User: The target is an Fe-S oxidoreductase from Eubacteriales.

Target sequence: MEPNLEKMMTMNINITQKAMNFLQKAKKNKLYIKRVVVTQCCIPLSTPPAVRKGSPRKLENFYEFNVEGITVYYDRDLIRKSELTIDTQKQGFSERLMISDWIIRY

Starting antibody Fv, with heavy (HC) and light (LC) chains each numbered sequentially: VH: QVQLVQSGAEVKKPGSSVKVSCKASGYTLDNPNAHWVRQAPGQGLEWMGIIDITDGLPYYNQRFKGRVTITADESTSTAYMELSSLRSEDTAVYYCARQPDGEEYLAYWGQGTLVTVSS VL: DIVMTQTPLSLSVTPGQPASISCRSSQSLVDENGETQLHWYLQKPGQSPQLLIYKASDRASGVPDRFSGSGSGTDFTLKISRVEAEDVGVYYCMQSLEFPWTFGQGTKLEIK

The predicted pose of the binder on its target:
């Protein structure tokens, strides 16, 4: 019996007002959460995924959620979280989307 | 309506320094980044550097590292560019420019400040 | 540094005729969000530069629809479908993908 996709959608995804405002200003209603990939081993498990506005190139690699009118694509290769929060932070001279509460328990 | 007002034209001797100001007035800009761009007479545009006016941290084009200092006063929404050890090749119009919120291009430009370096 | 190369450096156009300006970058200008960080400016005689086109193809507020931008990756074009007298000036492309931000050499447009 194949897993029910609705069970995979039990993640509680929060989008802060700051992130909602960022998306509105950018005229985007979609974002995706993508596993960080590097050529070397030894990325700390605590490394947060990348969050990018818009749609990923290969939708089949992502779960889809709808949060307050925002489509959220979540990389199937990421661990499942019961809750996560999408916010913004300054990175260099740019404001960027990010996950503010990425915590990995062992 | 966003308006960037720069300080007036300056005539300087070689070896001296100049400090140009740029004040944002009118409509408030949410993007904190201020840029400096110069243009020598009859020449193209050259990007000099950027500052975030809220934390005061600049980044410089390496061509100017050591001679250019970019600063800001957040309380007055003013950016400054100081160029030291002036040479005749530094004769140019110096522009400040600002980004719209959430974007990476220069939508708002000051009127320009002519700096003439002659002996 | 990303090198931006414009051609031609100068052109004379009869009023009402089209004009086309090319800009080539030394590397792709597509960012991590799939947006193209290539912008066009016009500097009219005695004026500050003004934004014409942003992100390769989007017109800035107040820019007439006779101006259009196209291209992707490393090759970009600004077109004016019918040149008017007020279009005289120097046109610059600029990349904002990485610091230092860099401009093309400029293309001077004159009326015949």
């Amino acid at each position: 019996m194949e897993p029910n996709l609705e069970k995979m959608m039990t993640m509680n995804i929060n989008i802060t007002q700051k992130a909602m405002n960022f998306l509105q200003k950018a005229k985007k209603n979609k974002l995706y959460i993508k596993r960080v990939v590097v050529t070397q081993c030894c990325i700390p498990l605590s490394t947060p995924p990348a969050v990018r506005k818009g749609s990923p190139r290969k939708l089949e690699n992502f779960y889809e959620f709808n949060v307050e009118g925002i489509t959220v694509y979540y990389d199937r290769d990421l661990i499942r979280k019961s809750e996560l929060t999408i916010d913004t932070q300054k990175q260099g001279f740019s404001e960027r989307l990010m996950i503010s509460d990425w915590i990995i328990r062992y | 309506q966003v308006q960037l007002v720069q300080s007036g034209a300056e005539v300087k001797k070689p070896g001296s320094s100049v400090k140009v100001s740029c004040k944002a007035s009118g409509y408030t800009l949410d993007n904190p980044n201020a840029h400096w761009v110069r243009q020598a007479p009859g020449q193209g545009l050259e990007w000099m550097g950027i500052i975030d006016i809220t934390d005061g941290l600049p980044y410089y084009n390496q061509r100017f590292k050591g001679r250019v200092t970019i600063t800001a006063d957040e309380s007055t929404s003013t950016a400054y560019m100081e160029l030291s050890s002036l040479r005749s090749e530094d004769t140019a119009v110096y522009y400040c420019a600002r980004q719209p919120d959430g974007e990476e291009y220069l939508a708002y430009w000051g009127q320009g400040t002519l700096v003439t370096v002659s002996s | 540094d990303i090198v931006m190369t414009q051609t031609p450096l100068s052109l004379s156009v009869t009023p009402g005729q089209p004009a086309s300006i090319s800009c080539r970058s030394s590397q792709s200008l597509v960012d991590e969000n799939g947006e193209t960080q290539l912008h066009w400016y016009l500097q009219k005689p005695g004026q500050s530069p003004q934004l014409l086109i942003y992100k390769a193809s989007d017109r800035a507020s107040g820019v007439p629809d006779r101006f259009s931008g196209s291209g992707s990756g490393t090759d970009f074009t600004l077109k004016i479908s019918r040149v008017e007298a007020e279009d005289v000036g120097v046109y610059y492309c600029m990349q904002s993908l990485e610091f230092p931000w860099t401009f093309g050499q400029g293309t001077k447009l004159e009326i015949k």

Advisor: All structures and outcomes discussed here are a structural model's predictions, plausible but untested by experiment.

User: What does LC N33E, in CDR-L1, do?

Advisor: It is expected to enhance affinity, and this mutant becomes the current lead. LC Asn33 rests against target Lys53, whereas the glutamate forms a salt bridge with that lysine and packs against target Arg52. A longer, negatively charged side chain probably suits these two basic strand residues.

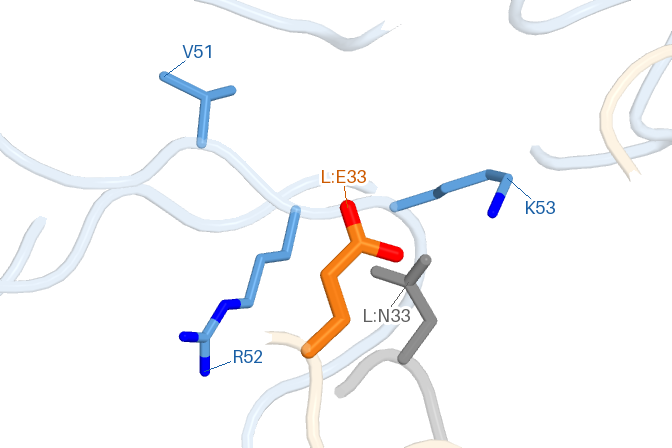
LC N33E, with the old side chain in gray, the new one in orange, and target Val51, Arg52 and Lys53 in blue. Throughout, dashed lines are the polar contacts of just the one model drawn; only those that persist from model to model count as bonds in the text.

User: How about HC D55N, in CDR-H2?

Advisor: The ranking is essentially unchanged, so the current lead stays. HC Asp55 makes a salt bridge with target Lys90, while the similarly sized but neutral asparagine has no lasting contact with the target. That bridge appears dispensable.

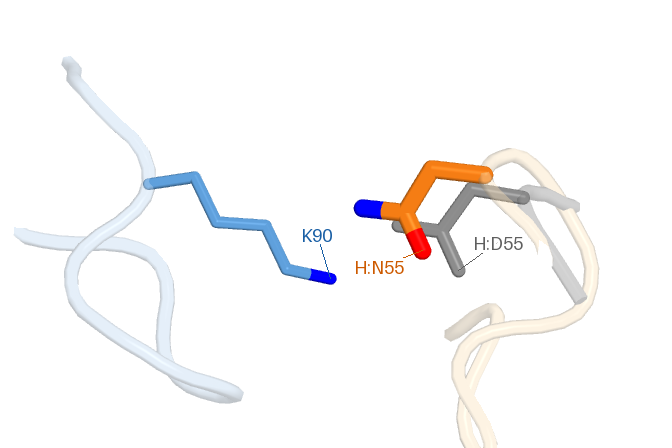
HC D55N, shown with target Lys90.

User: And HC D55F?

Advisor: This mutant ranks lower than the current lead. Phenylalanine also gives up the bridge to target Lys90 and finds no stable contact in return. Since asparagine loses the bridge at no clear cost, the likelier problem is a bulky, hydrophobic ring at a position suited to small polar groups.

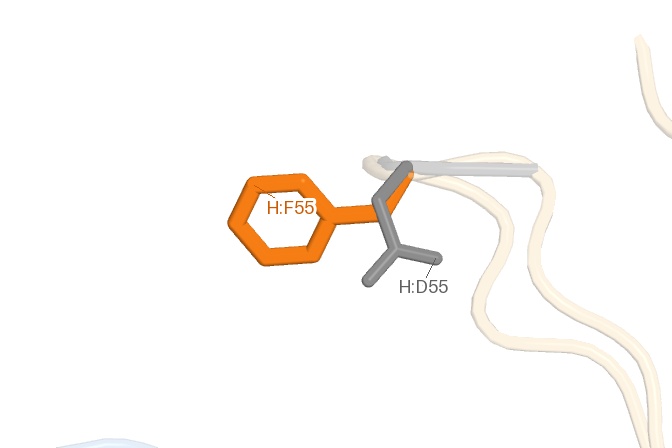
HC D55F, with the old binder laid onto the new pose and no target residue near enough to draw.

User: What happens with HC P58G, in the same loop?

Advisor: It ranks about level with the current lead and is not kept. Proline and glycine both only graze target Phe93. Neighboring HC Leu57 now packs against that ring, perhaps because the backbone is freer, but with no evident net benefit.

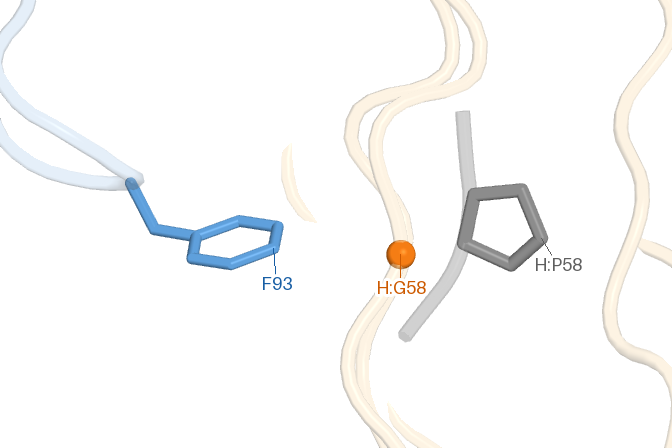
HC P58G, shown with target Phe93.

User: Back in CDR-L1, what about LC E33Y?

Advisor: Tyrosine is expected to reduce affinity. LC Glu33 lies against target Arg52 and pairs with Lys53, and an uncharged ring cannot form that salt bridge. This is a plausible cause, but the mutant's pose is too uncertain to assign new contacts.

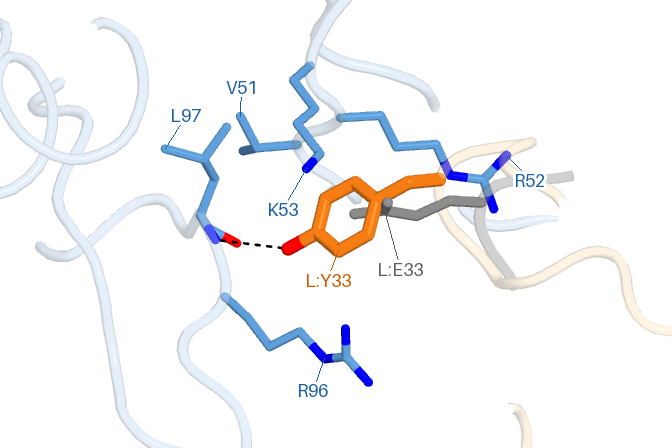
LC E33Y, shown with target Val51, Arg52, Lys53, Arg96 and Leu97.

User: How does HC D52W, in CDR-H2, fare?

Advisor: It ranks far lower. In the current lead, HC Asp52 forms a salt bridge with target Lys90 and sits against Phe93. Tryptophan removes the charge and adds considerable bulk, either of which could disrupt this site. The mutant cannot be placed reliably on the target, so both explanations are inferences.

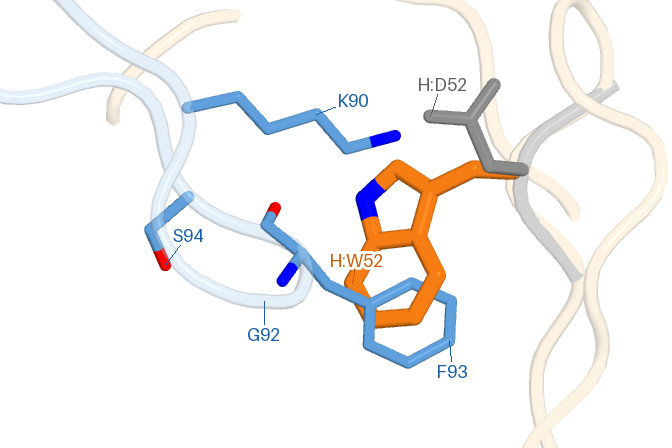
HC D52W laid onto the earlier design's pose, with target Lys90, Gly92, Phe93 and Ser94.

User: And HC D52Y?

Advisor: This mutation is expected to reduce affinity sharply, and again no trustworthy binding geometry emerges. Tyrosine's hydroxyl can form hydrogen bonds, but its large, neutral side chain is probably a poor substitute for a compact carboxylate beside target Lys90 and Phe93.

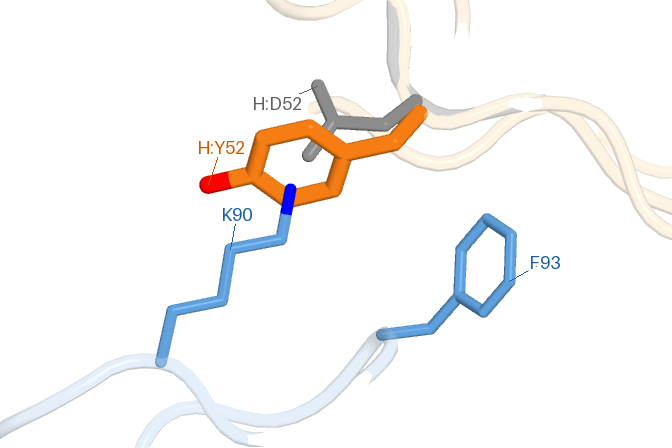
HC D52Y laid onto the earlier design's pose, with target Lys90 and Phe93.

User: What about HC D52N?

Advisor: It ranks lower than the current lead, though less severely than the aromatic mutants. Asparagine keeps the packing against target Phe93 but loses the salt bridge to Lys90. Because its shape is so close to aspartate's, this suggests that charge itself matters here, unlike at HC position 55, and that bulk adds a further penalty.

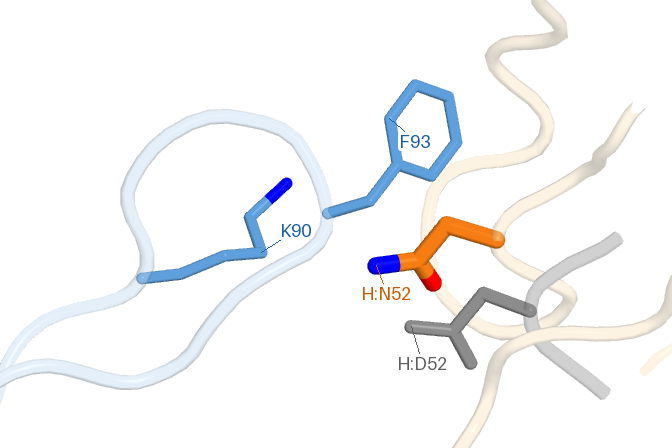
HC D52N, shown with target Lys90 and Phe93.

User: What does LC F99L do in CDR-L3?

Advisor: Predicted affinity stays about the same, and the current lead keeps LC Phe99. Both side chains pack against target Phe93, so a hydrophobic surface seems sufficient here, with or without an aromatic ring.

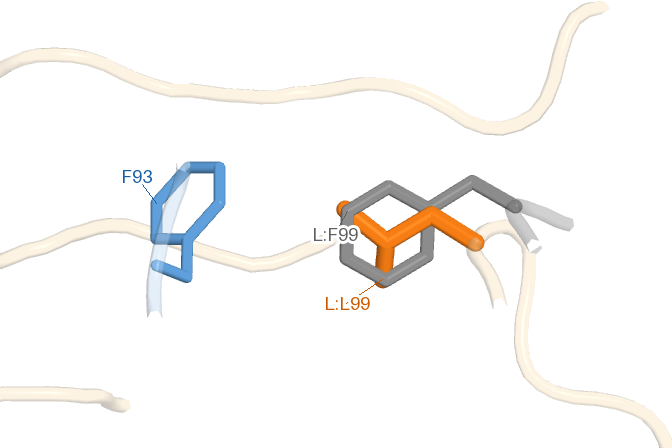
LC F99L, shown with target Phe93.

User: How does HC P58N compare?

Advisor: It ranks alongside the current lead and is not carried forward. Like proline, asparagine only brushes target Phe93. Elsewhere, HC Leu57 gains packing against target Gly92 and Phe93, while HC Asp101 stops packing against target Lys25. The gain and loss may offset each other.

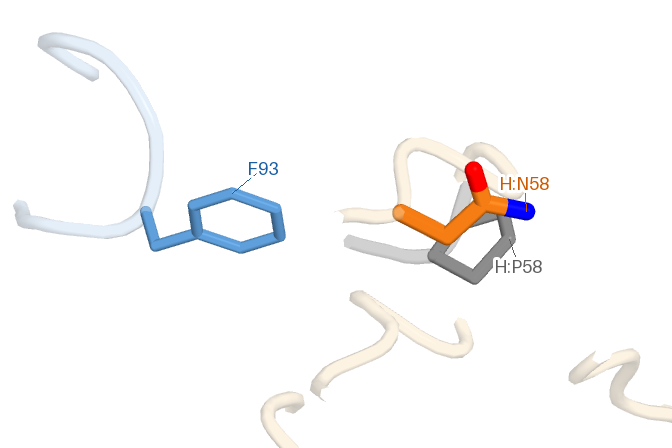
HC P58N, shown with target Phe93.

User: And next door, HC L57V?

Advisor: There is no clear change in rank, so leucine stays. Leucine and the shorter valine each make only glancing contact with target Phe93. Added packing appears between HC Asp52 and target Lys90, and between LC Glu33 and target Lys53, but these pairs already share salt bridges and may gain little from it.

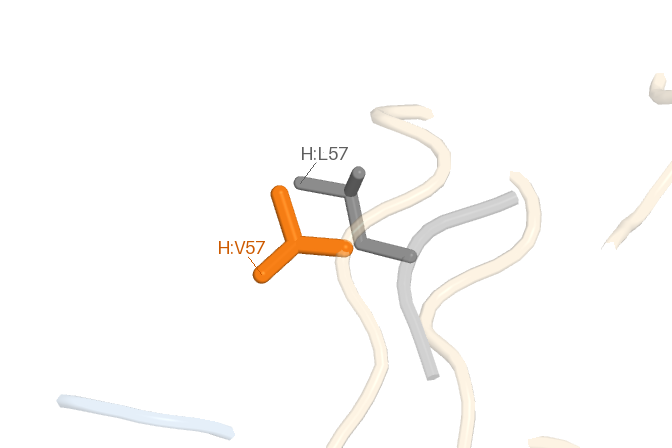
HC L57V, with no target residue near enough to draw.

User: What is the effect of LC E33Q?

Advisor: Glutamine is expected to reduce affinity. It has glutamate's length but lacks the charge for a salt bridge with target Lys53, which suggests that reach alone is not enough. Whether it still lies against target Arg52 is unclear, as the modelled pose is unreliable.

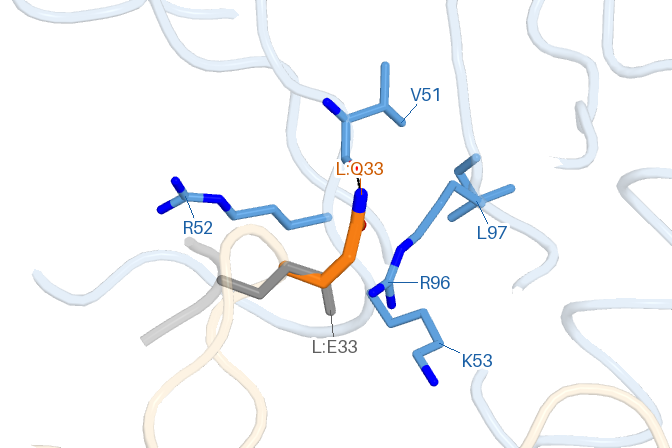
LC E33Q, shown with target Val51, Arg52, Lys53, Arg96 and Leu97.

User: How about HC I51T, in CDR-H2?

Advisor: This mutant ranks far lower. HC Ile51 has only marginal contact with target Phe93, and the threonine mutant has no well-defined placement, so contacts do not explain the drop. Isoleucine here usually faces into the antibody domain, and a smaller, polar residue might give the loop less support.

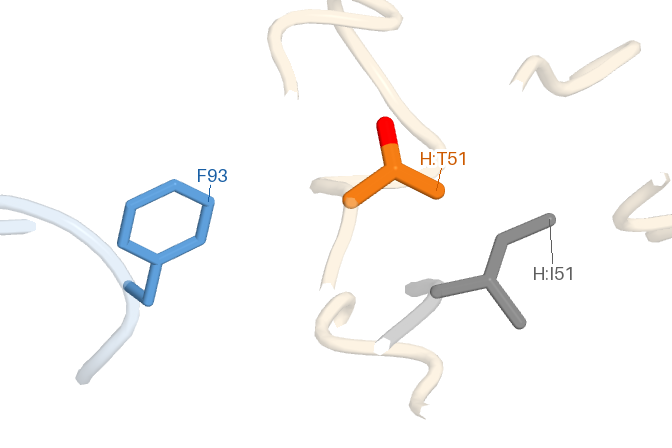
HC I51T, shown with target Phe93.

User: What happens with LC E33M?

Advisor: It is expected to reduce affinity substantially. Methionine is long and flexible but nonpolar, so it presumably cannot replace glutamate's attraction to target Arg52 and Lys53. The prediction is too uncertain to say what it touches instead.

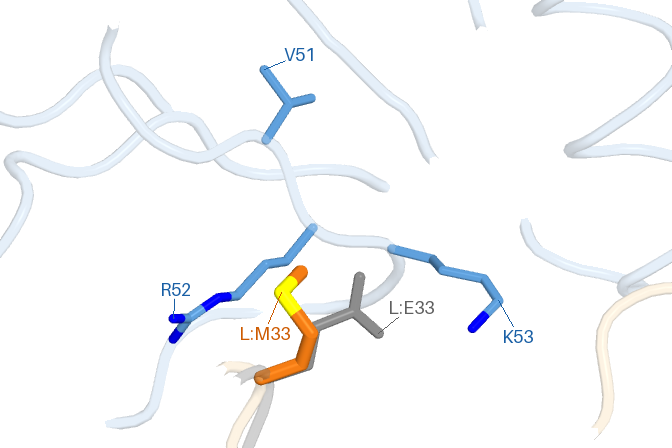
LC E33M laid onto the earlier design's pose, with target Val51, Arg52 and Lys53.

User: And LC E33A?

Advisor: Alanine also ranks far lower, with no dependable pose. A methyl group cannot form the bridge to target Lys53 and offers little surface to Arg52. Every neutral residue tried here, including the original asparagine, trails glutamate, which points to charge as the common factor.

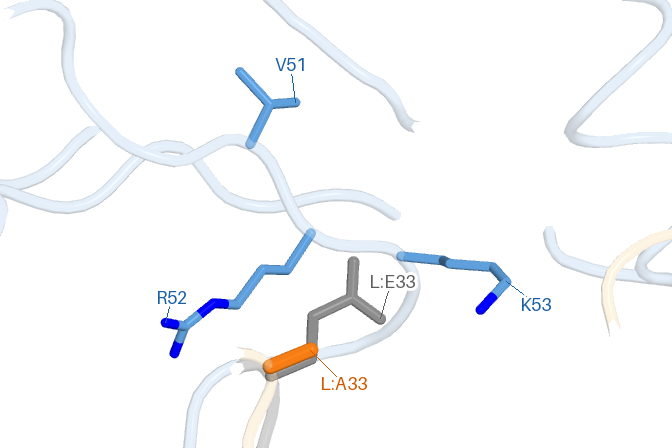
LC E33A laid onto the earlier design's pose, with target Val51, Arg52 and Lys53.

User: What does HC P58T do?

Advisor: It ranks higher and joins LC N33E in the current lead. Threonine, like proline, hardly reaches target Phe93, but HC Leu57 now settles against target Gly92 and Phe93. The benefit may therefore come indirectly, through the loop's shape. However, asparagine brings the same HC Leu57 contacts and glycine brings part of them without ranking higher, so this packing does not fully explain threonine's advantage.

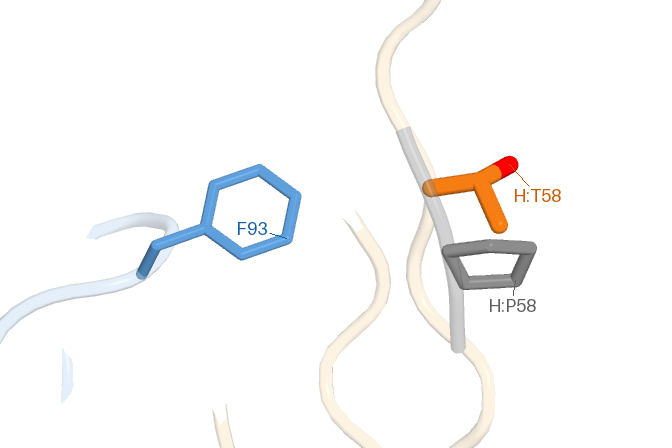
HC P58T, shown with target Phe93.

User: How does HC G102V, in CDR-H3, fare?

Advisor: Valine is expected to enhance affinity and is added to the current lead. Glycine has no persistent target contact, whereas valine packs against Phe22, Lys25 and Ala26 on a target helix. Neighboring HC Asp101 loses its salt bridge with target Lys25, but the new nonpolar packing apparently outweighs that loss.

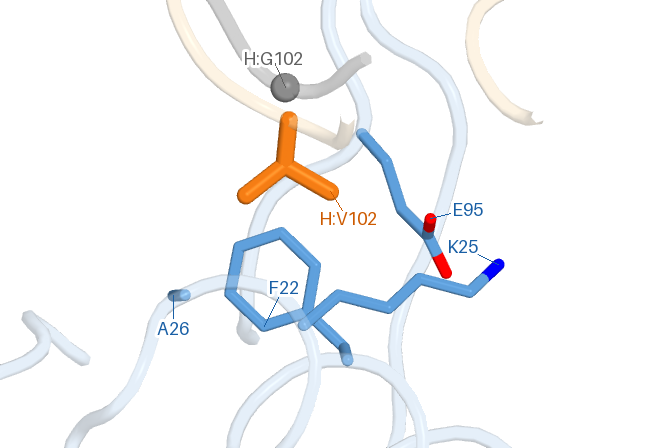
HC G102V, shown with target Phe22, Lys25, Ala26 and Glu95.

User: Which design ranks highest overall?

Advisor: The one combining LC N33E, HC P58T and HC G102V. It ranks far higher than the start, and its interface is predicted with moderate confidence.

Its sequence: VH: QVQLVQSGAEVKKPGSSVKVSCKASGYTLDNPNAHWVRQAPGQGLEWMGIIDITDGLTYYNQRFKGRVTITADESTSTAYMELSSLRSEDTAVYYCARQPDVEEYLAYWGQGTLVTVSS VL: DIVMTQTPLSLSVTPGQPASISCRSSQSLVDEEGETQLHWYLQKPGQSPQLLIYKASDRASGVPDRFSGSGSGTDFTLKISRVEAEDVGVYYCMQSLEFPWTFGQGTKLEIK

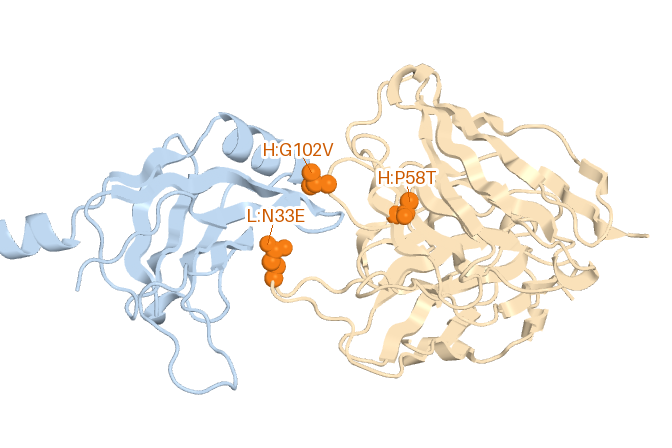
The whole complex, with the target in pale blue, the binder in pale orange, and the side chains from LC N33E, HC P58T and HC G102V as orange spheres.

User: What does this target want from a binder?

Advisor: The predictions favor nonpolar packing flanked by acidic side chains. Target Phe93, on a loop, is surrounded by HC Asn33, Ile50, Asp52, Leu57 and Tyr59, along with LC Phe99, where leucine serves about as well. HC Asn33 also hydrogen-bonds to the backbone of target Phe93, and HC Glu104 to target Ser94. Valine is favored over glycine at HC position 102, against the target helix, and threonine is the preferred residue tried at HC position 58.

The best-supported charges are HC Asp52, facing target Lys90, and LC Glu33, facing target Arg52 and Lys53. LC Glu32 and Glu35 also form salt bridges, with target Arg52 and Lys28 respectively, though no mutant tests their worth. Not every bridge appears necessary, since HC Asp55 can give way to asparagine.

The predictions disfavor neutralizing HC Asp52 or LC Glu33, placing aromatic rings at HC positions 52 or 55, and replacing HC Ile51 with threonine, even though that isoleucine scarcely meets the target.